# Changing a nanobody at its interface with a Pseudomonas DUF1654 protein

The target is a DUF1654 domain-containing protein from Pseudomonas, possibly just one domain of it.

Target sequence: MNHTASIPALPTAYDLLNTRIQRIIHAPAAQQACQACISRLPGEDEGDWAHLLESFDRSNQWLLDPQRDGSIVLRWSSAA

Starting nanobody: QVQLQESGGGLVQSGGSLRLSCAASRNSSKILTMGWYRQAPGNQRELVASINRAGDTKYVDSVKGRFTISRDIAENTVYLQMNSLNPEDTAVYYCKGLLLSGGGLSHYWGKGTQVTVSS

This is the structural model for those sequences.
């Protein structure tokens, strides 16, 4: 039985991961450069990470540019 | 190890058509966006066309309306239909895939296939 409607659902591990990545994307330096470097942190689930990367690839907004060190540079365009 | 193998290159007269194919050697890995790049002698390798798993495509302006990229996701195969070829399309064509495996992401390249368009 779920909690009452007045109690919001707790964020999942995926939600926390997505929030962390969104903060990186929206940082002023990243927005000015139209790119950000992202990586999976210790403790973050590999399946969640893979799902996040698939979601970026499926959207037409983003370019994923994997680096030799295992990080990923995420690139996008300025608003037209 | 993932290997990408191109096929379908060759010699064709101006105005002719060719169809390139690129197949991945491993079926257990997930390949995200796939694409075709080309390199003429003395030039840098340039994007020709790409396609993601949702079917969204991108083309370089010089091939729009003449080339069509498509893919068979189940077979990890990408195709490039090249119509109305002209000598400026002469190049080695390379397949590229974005591979997702074990939480890691990497680019993989094929060995290339020669396309030669005679006048």
């Amino acid at each position: 039985m779920n909690h009452t409607a007045s109690i919001p659902a707790l964020p999942t591990a995926y939600d926390l991961l997505n929030t962390r990545i969104q903060r990186i994307i929206h940082a002023p330096a990243a927005q000015q450069a139209c790119q950000a470097c992202i990586s999976r942190l210790p403790g973050e689930d590999e399946g969640d990470w893979a799902h996040l990367l698939e979601s970026f690839d499926r959207s037409n907004q983003w370019l994923l540019d994997p680096q030799r060190d295992g990080s990923i540079v995420l690139r996008w365009s300025s608003a037209a | 190890q993932v290997q990408l193998q191109e096929s379908g290159g060759g010699l064709v007269q101006s105005g002719g058509s060719l169809r390139l194919s690129c197949a991945a050697s491993r079926n257990s890995s997930k390949i995200l966006t796939m694409g075709w790049y080309r390199q003429a002698p003395g030039n840098q390798r340039e994007l020709v066309a790409s396609i993601n798993r949702a079917g969204d495509t991108k083309y370089v302006d010089s091939v729009k309306g003449r080339f069509t990229i498509s893919r068979d996701i189940a077979e990890n195969t990408v195709y490039l239909q090249m119509n109305s070829l002209n000598p400026e399309d002469t190049a080695v064509y390379y397949c590229k895939g974005l591979l997702l495996s074990g939480g890691g992401l990497s680019h993989y390249w094929g060995k290339g296939t020669q396309v030669t368009v005679s006048s």

Both chains are numbered sequentially, without an antibody scheme. Every structure and binding outcome here is computed, and none has been checked by experiment.

The nanobody sits across a target helix and the neighboring strands. From CDR1, K30 forms a salt bridge with target E54, L32 rests against target D57, and T33 hydrogen-bonds to D57. From CDR2, N52 bonds to the target backbone at D57 and R58, R53 lies near the like-charged target R58, and D56 touches target N60. CDR3 lays L98, L100, L105 and H107 over a largely nonpolar target surface formed by A50, L53, L64, P66 and I72, while its G103 backbone bonds to target W49.

## 1. Position 98

The first mutant changes L to I at position 98, where the leucine packs against target L64 and P66. Predicted affinity falls sharply, and no reliable pose emerges. Isoleucine is just as nonpolar but branches closer to the backbone, so shape probably matters here.

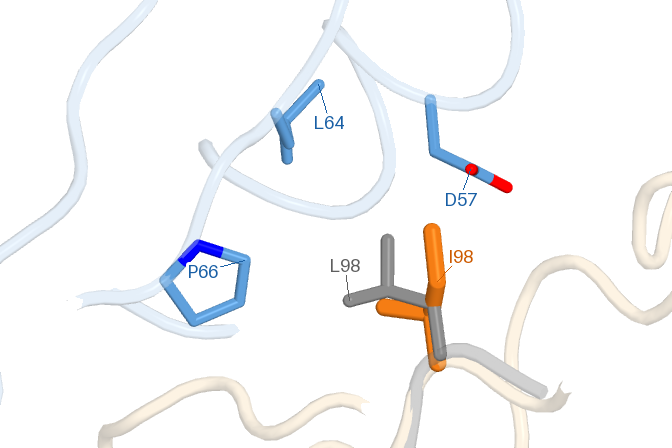
L to I at position 98 beside target D57, L64 and P66, with the old side chain gray, the new one orange and target residues blue. Here and below, any dashes link polar atoms that lie close in one sampled model; some don't hold up in repeat predictions, and the text doesn't count them.

## 2. Positions 30 and 101

Here K goes to I at position 30, the partner of target E54, and S to E at position 101, which has no lasting contact. The mutant is a poorer predicted binder. Neither new residue engages the target. Binder L32 picks up E54 as L100 loses it, and binder R53 moves away from target R58. The missing salt bridge is a plausible cause, though the glutamate may contribute.

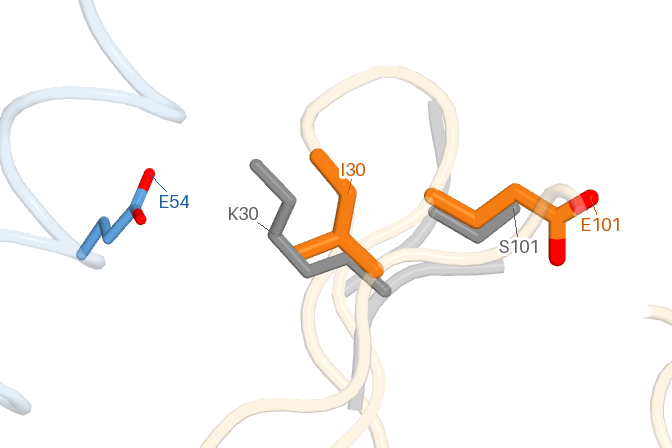
K to I at position 30 and S to E at position 101, with target E54.

## 3. Positions 53 and 107

R to H at position 53, near target R58, comes with H to W at position 107, which lies against target P66. The pair is computed to be strongly unfavorable, leaving the pose uncertain. Tryptophan may be too bulky beside P66, but either change could be responsible.

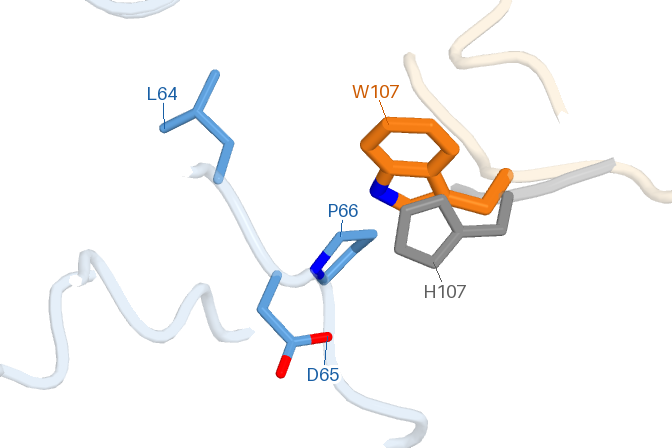
H to W at position 107, overlaid on the earlier design's pose, with target L64, D65 and P66.

## 4. Positions 56 and 103

This mutant has D to N at position 56, next to target N60, and G to A at position 103, whose backbone bonds to target W49. Predicted affinity rises, and both changes enter the working design. N56 keeps the N60 contact and adds a hydrogen bond to the backbone of target R58, plausibly because its amide can donate where aspartate cannot. A103 trades the W49 bond for packing against target E46. The gain could come from either or both.

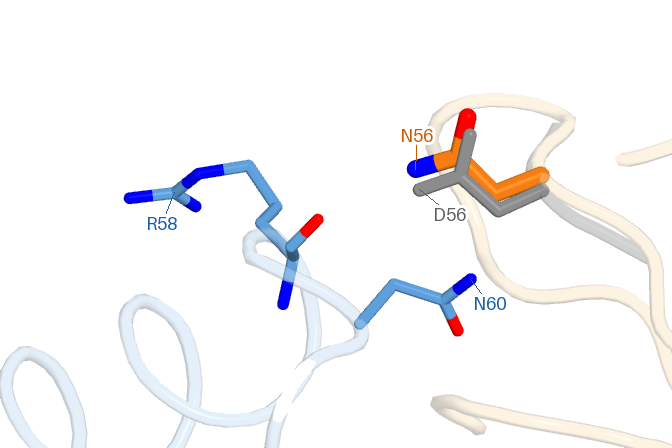
D to N at position 56, with target R58 and N60.

## 5. Position 106

Next is S to D at position 106, which only grazes target P66. This is predicted to weaken binding. The aspartate makes the same glancing contact, so contacts offer no explanation, although an added negative charge may be unwelcome near this acidic target surface.

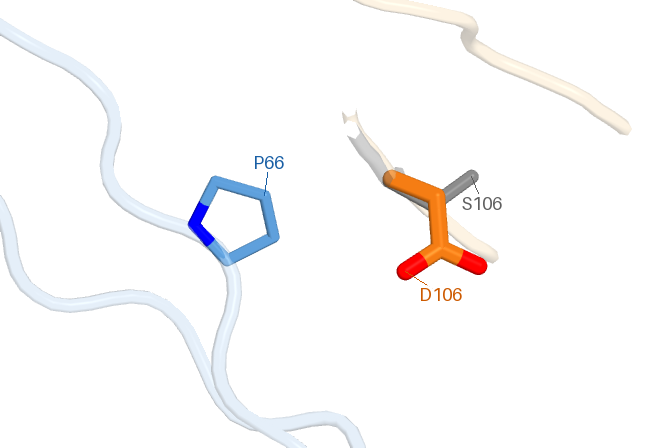
S to D at position 106, with target P66.

## 6. Positions 98 and 100

L to M at position 98 and L to P at position 100 replace leucines that cover target L64 and P66, and target A50 and E54, respectively. The result is a much poorer predicted binder. M98 merely brushes target D57, L64 and P66, while P100 sits on A50 and L53. Binder L32 gains target L53 and E54, and binder R53 also reaches E54. Looser packing at 98 and a proline-constrained loop could both be costly.

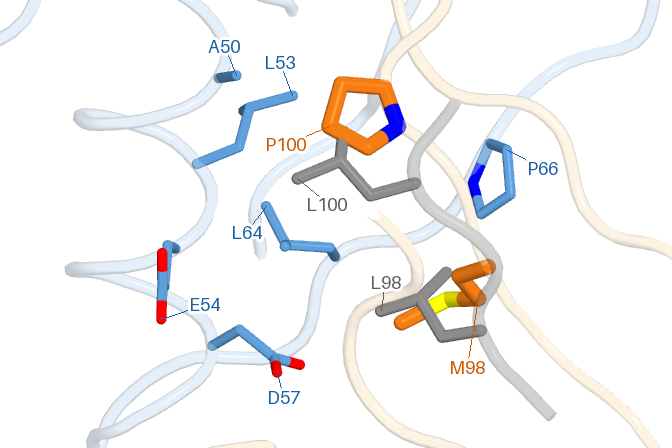
L to P at position 100 and L to M at position 98, with target A50, L53, E54, D57, L64 and P66.

## 7. Position 29

In CDR1, S goes to G at position 29, which has no steady hold on the target. The change is computed to be favorable and joins the working design. Glycine makes no stable contact either, so any benefit is presumably indirect, perhaps through backbone freedom next to binder K30.

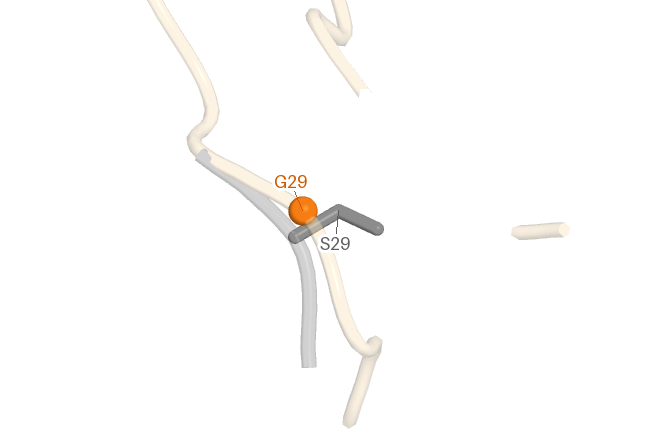
S to G at position 29, with no target residue near enough to draw.

## 8. Position 104

G to V at position 104 alters a CDR3 residue with no persistent target contact. Predicted affinity rises, and the valine is carried forward. It gains no contact that would explain this, but it may restrict the loop and steady the neighboring L105.

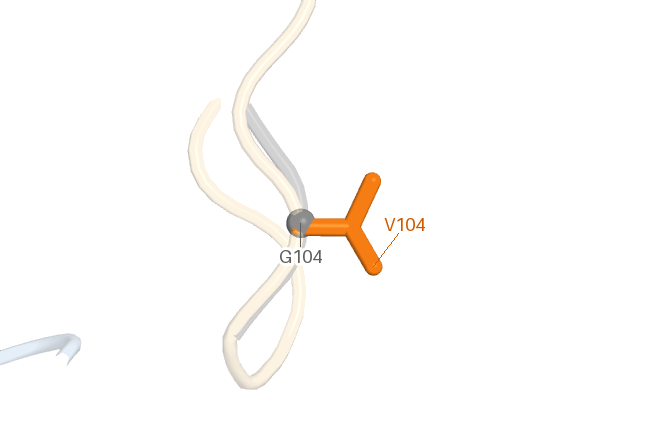
G to V at position 104, with no target residue within drawing range.

## 9. Position 105

L to D at position 105 replaces the side chain nestled among target L53, L64, P66 and I72. This is predicted to weaken binding greatly, and the nanobody cannot be placed with confidence. The likely cost is losing nonpolar packing while pushing a charge into a hydrophobic patch.

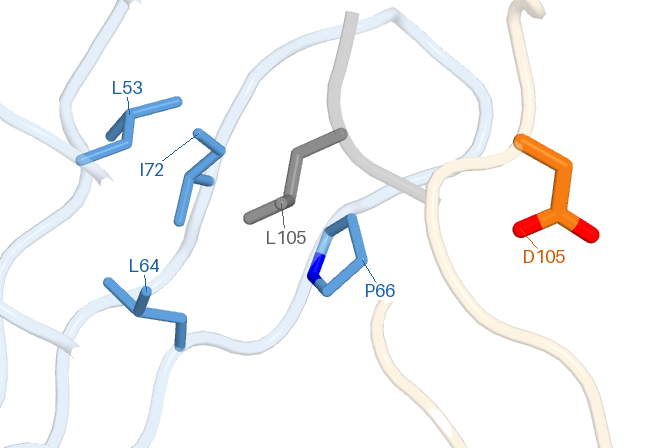
L to D at position 105, overlaid on the earlier design's pose, with target L53, L64, P66 and I72.

## 10. Positions 54 and 101

A to G at position 54, which lightly touches target R58, is paired with S to R at position 101, which has no regular partner. Predicted affinity is essentially unchanged, and neither change is kept. Neither new residue holds a contact, suggesting that the light touch on R58 matters little.

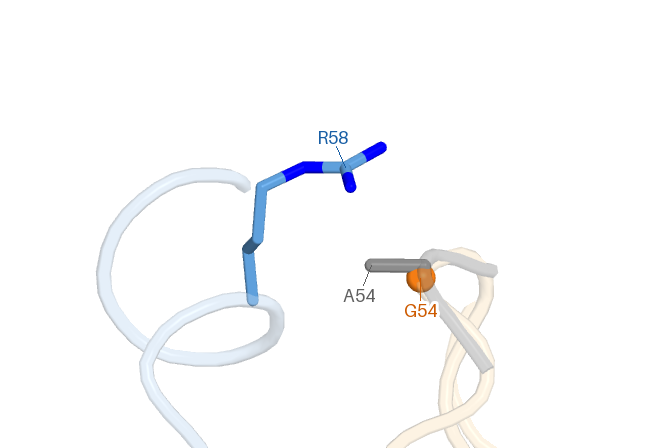
A to G at position 54, with target R58.

## 11. Positions 32 and 57

The changes are L to F at position 32, which rests on target D57, and T to I at position 57, whose backbone bonds to target N60 in the working design. Together they are computed to be unfavorable. F32 spreads across target L53, E54, D57 and L64, and binder N52 packs against target R58. However, I57 loses the N60 bond and binder L100 loses target E54. The ring may crowd its neighbors, or the lost bond may outweigh the added packing.

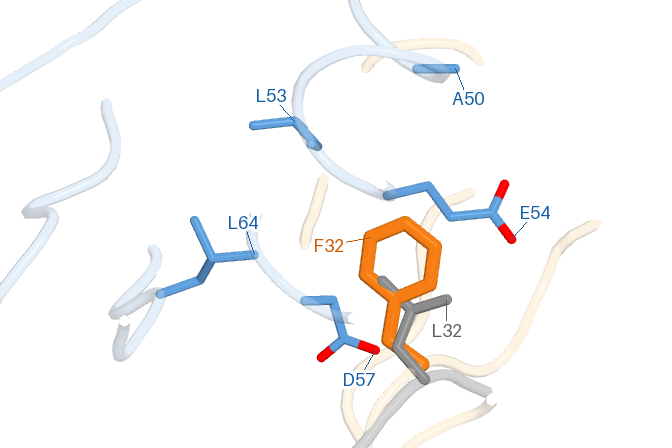
L to F at position 32, with target A50, L53, E54, D57 and L64.

## 12. Position 100

This mutant changes L to M at position 100, against target A50 and E54. Predicted affinity falls. Methionine keeps those contacts and adds target L53, so the contacts do not account for the decline. Its flexible chain may fit less snugly than leucine.

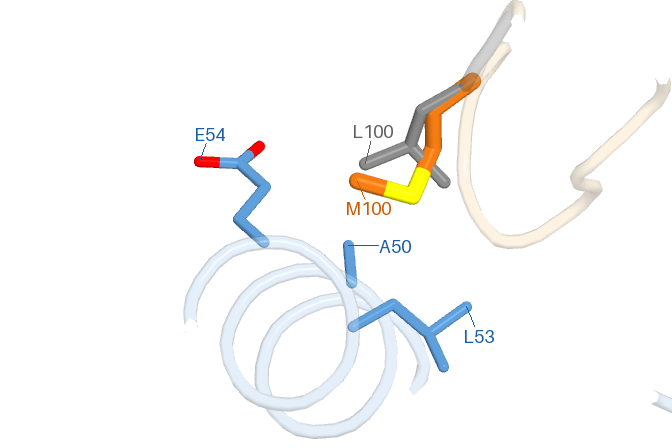
L to M at position 100, with target A50, L53 and E54.

## 13. Position 101

S to R at position 101, a site without steady target contact, now comes alone. It leaves predicted binding about level and is not adopted. The arginine finds no partner and probably faces solvent. This also suggests that A to G at position 54 is roughly neutral in mutant 10.

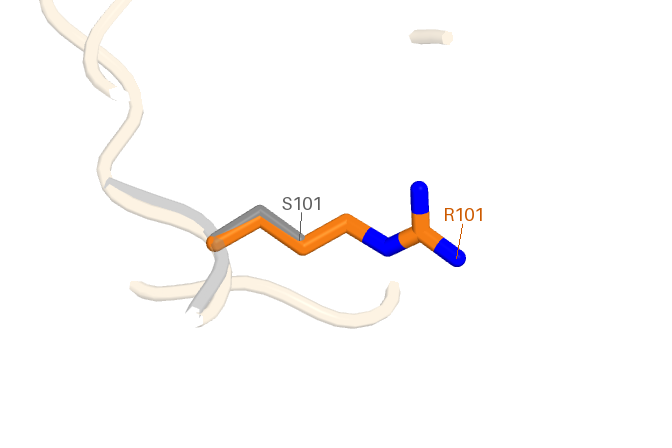
S to R at position 101, with no target residue close enough to show.

## 14. Positions 98 and 102

L to F at position 98, over target L64 and P66, accompanies G to W at position 102, which skims target A50. The combination is a poorer predicted binder. F98 retains only P66, W102 finds no lasting contact, and binder L105 loses target L53. Either large ring could be disturbing how CDR3 sits.

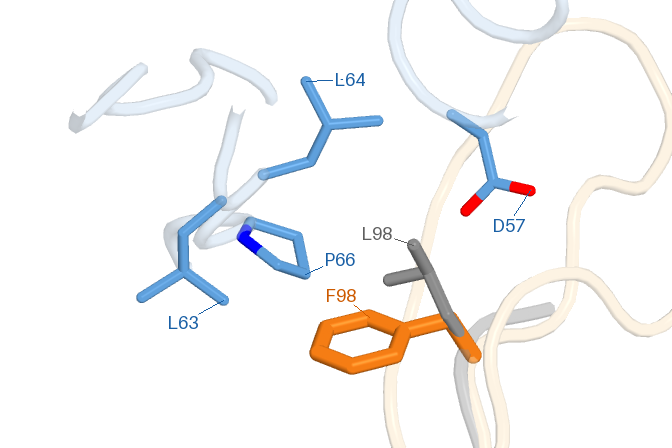
L to F at position 98, with target D57, L63, L64 and P66.

## 15. Position 32

L to K at position 32 puts a positive charge in place of the leucine lying on target D57. The change is computed to be highly unfavorable, with no dependable pose. Despite the nearby target acids, the site may be too enclosed for a charge, especially as binder T33 already bonds to D57.

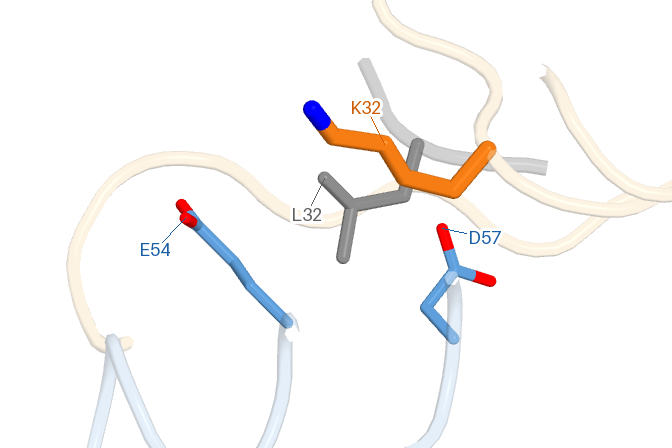
L to K at position 32, with target E54 and D57.

## 16. Positions 30 and 107

K to A at position 30, which pairs with target E54, comes with H to F at position 107, against target P66. These are predicted to weaken binding. F107 preserves the P66 contact, whereas A30 no longer reaches the target. As in mutant 2, the lost salt bridge is a suspect, but again a second change clouds the comparison.

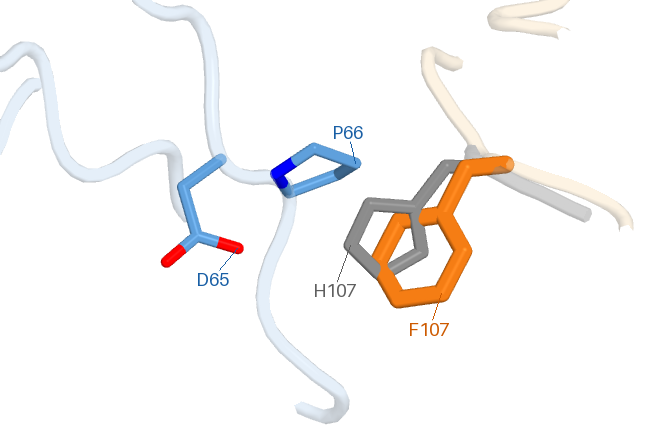
H to F at position 107, with target D65 and P66.

## 17. Position 105

L to I at position 105 swaps isomers amid target L53, L64, P66 and I72. Predicted affinity falls, though less steeply than with aspartate. Isoleucine touches the same residues, which suggests that nonpolar character preserves the pose while leucine's shape fits it better.

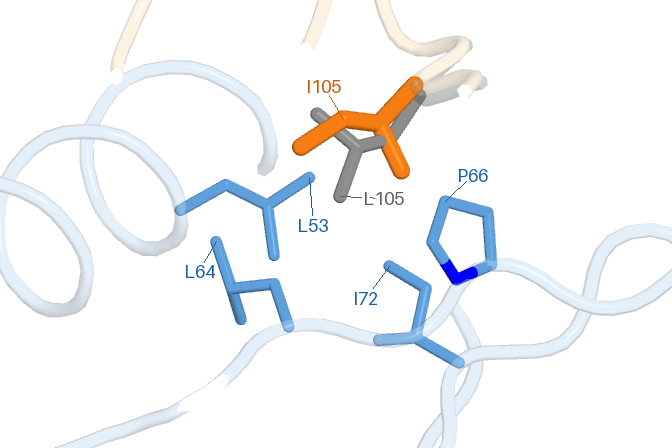
L to I at position 105, with target L53, L64, P66 and I72.

## 18. Positions 56 and 106

N to D at position 56 reverts the residue that bonds to the target R58 backbone and touches target N60, while S to P at position 106 alters one that grazes target P66. The mutant is a far poorer predicted binder, without a convincing pose. The starting design docks with D56, so proline distorting the backbone beside binder L105 seems the likelier cause, though it is not tested alone.

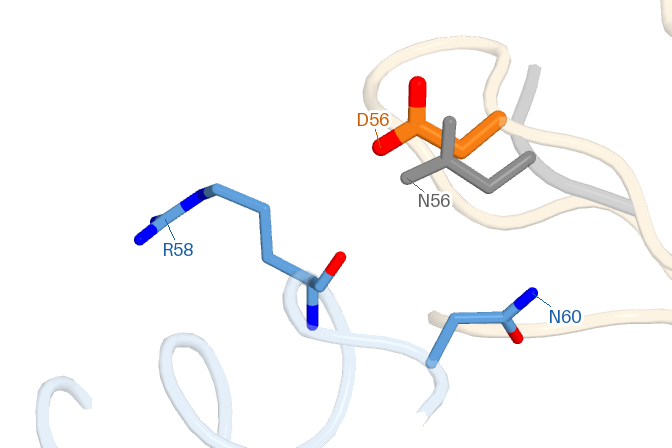
N to D at position 56, with target R58 and N60.

## The resulting design and what the target favors

The best design overall is mutant 8, which carries S to G at position 29, D to N at position 56, G to A at position 103 and G to V at position 104. It is a far better predicted binder than the start, with a confidently modelled interface.

Final nanobody: QVQLQESGGGLVQSGGSLRLSCAASRNSGKILTMGWYRQAPGNQRELVASINRAGNTKYVDSVKGRFTISRDIAENTVYLQMNSLNPEDTAVYYCKGLLLSGAVLSHYWGKGTQVTVSS

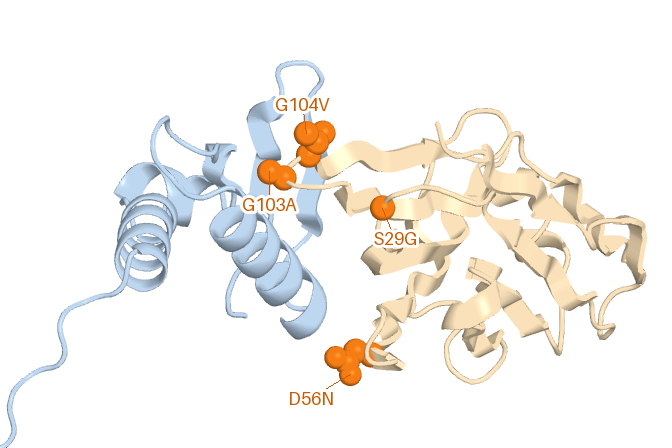
The whole final complex, with the target pale blue, the binder pale orange and side chains that differ from the start as orange spheres.

The predictions favor leucine at binder positions 98 and 105, covering the target patch of L53, L64, P66 and I72, and at 100 and 32 along the helix. Binder H107 also rests on target P66.

Around this core, the favored arrangement is polar. Binder K30 pairs with target E54, T33 bonds to target D57, and N52 and N56 bond to the backbone at the helix end. Binder T57 and K58 add hydrogen bonds to target N60. Within the loops, the predictions favor G29 and V104, probably for conformation, and A103 together with N56, while position 101 accepts serine or arginine.

They argue against lysine at 32, aspartate at 105 or 106, and even conservative replacements of the CDR3 leucines. Prolines and larger rings also fare poorly, though only ever alongside another change. On this surface, a close fit appears to matter more to predicted affinity than touching more of the target.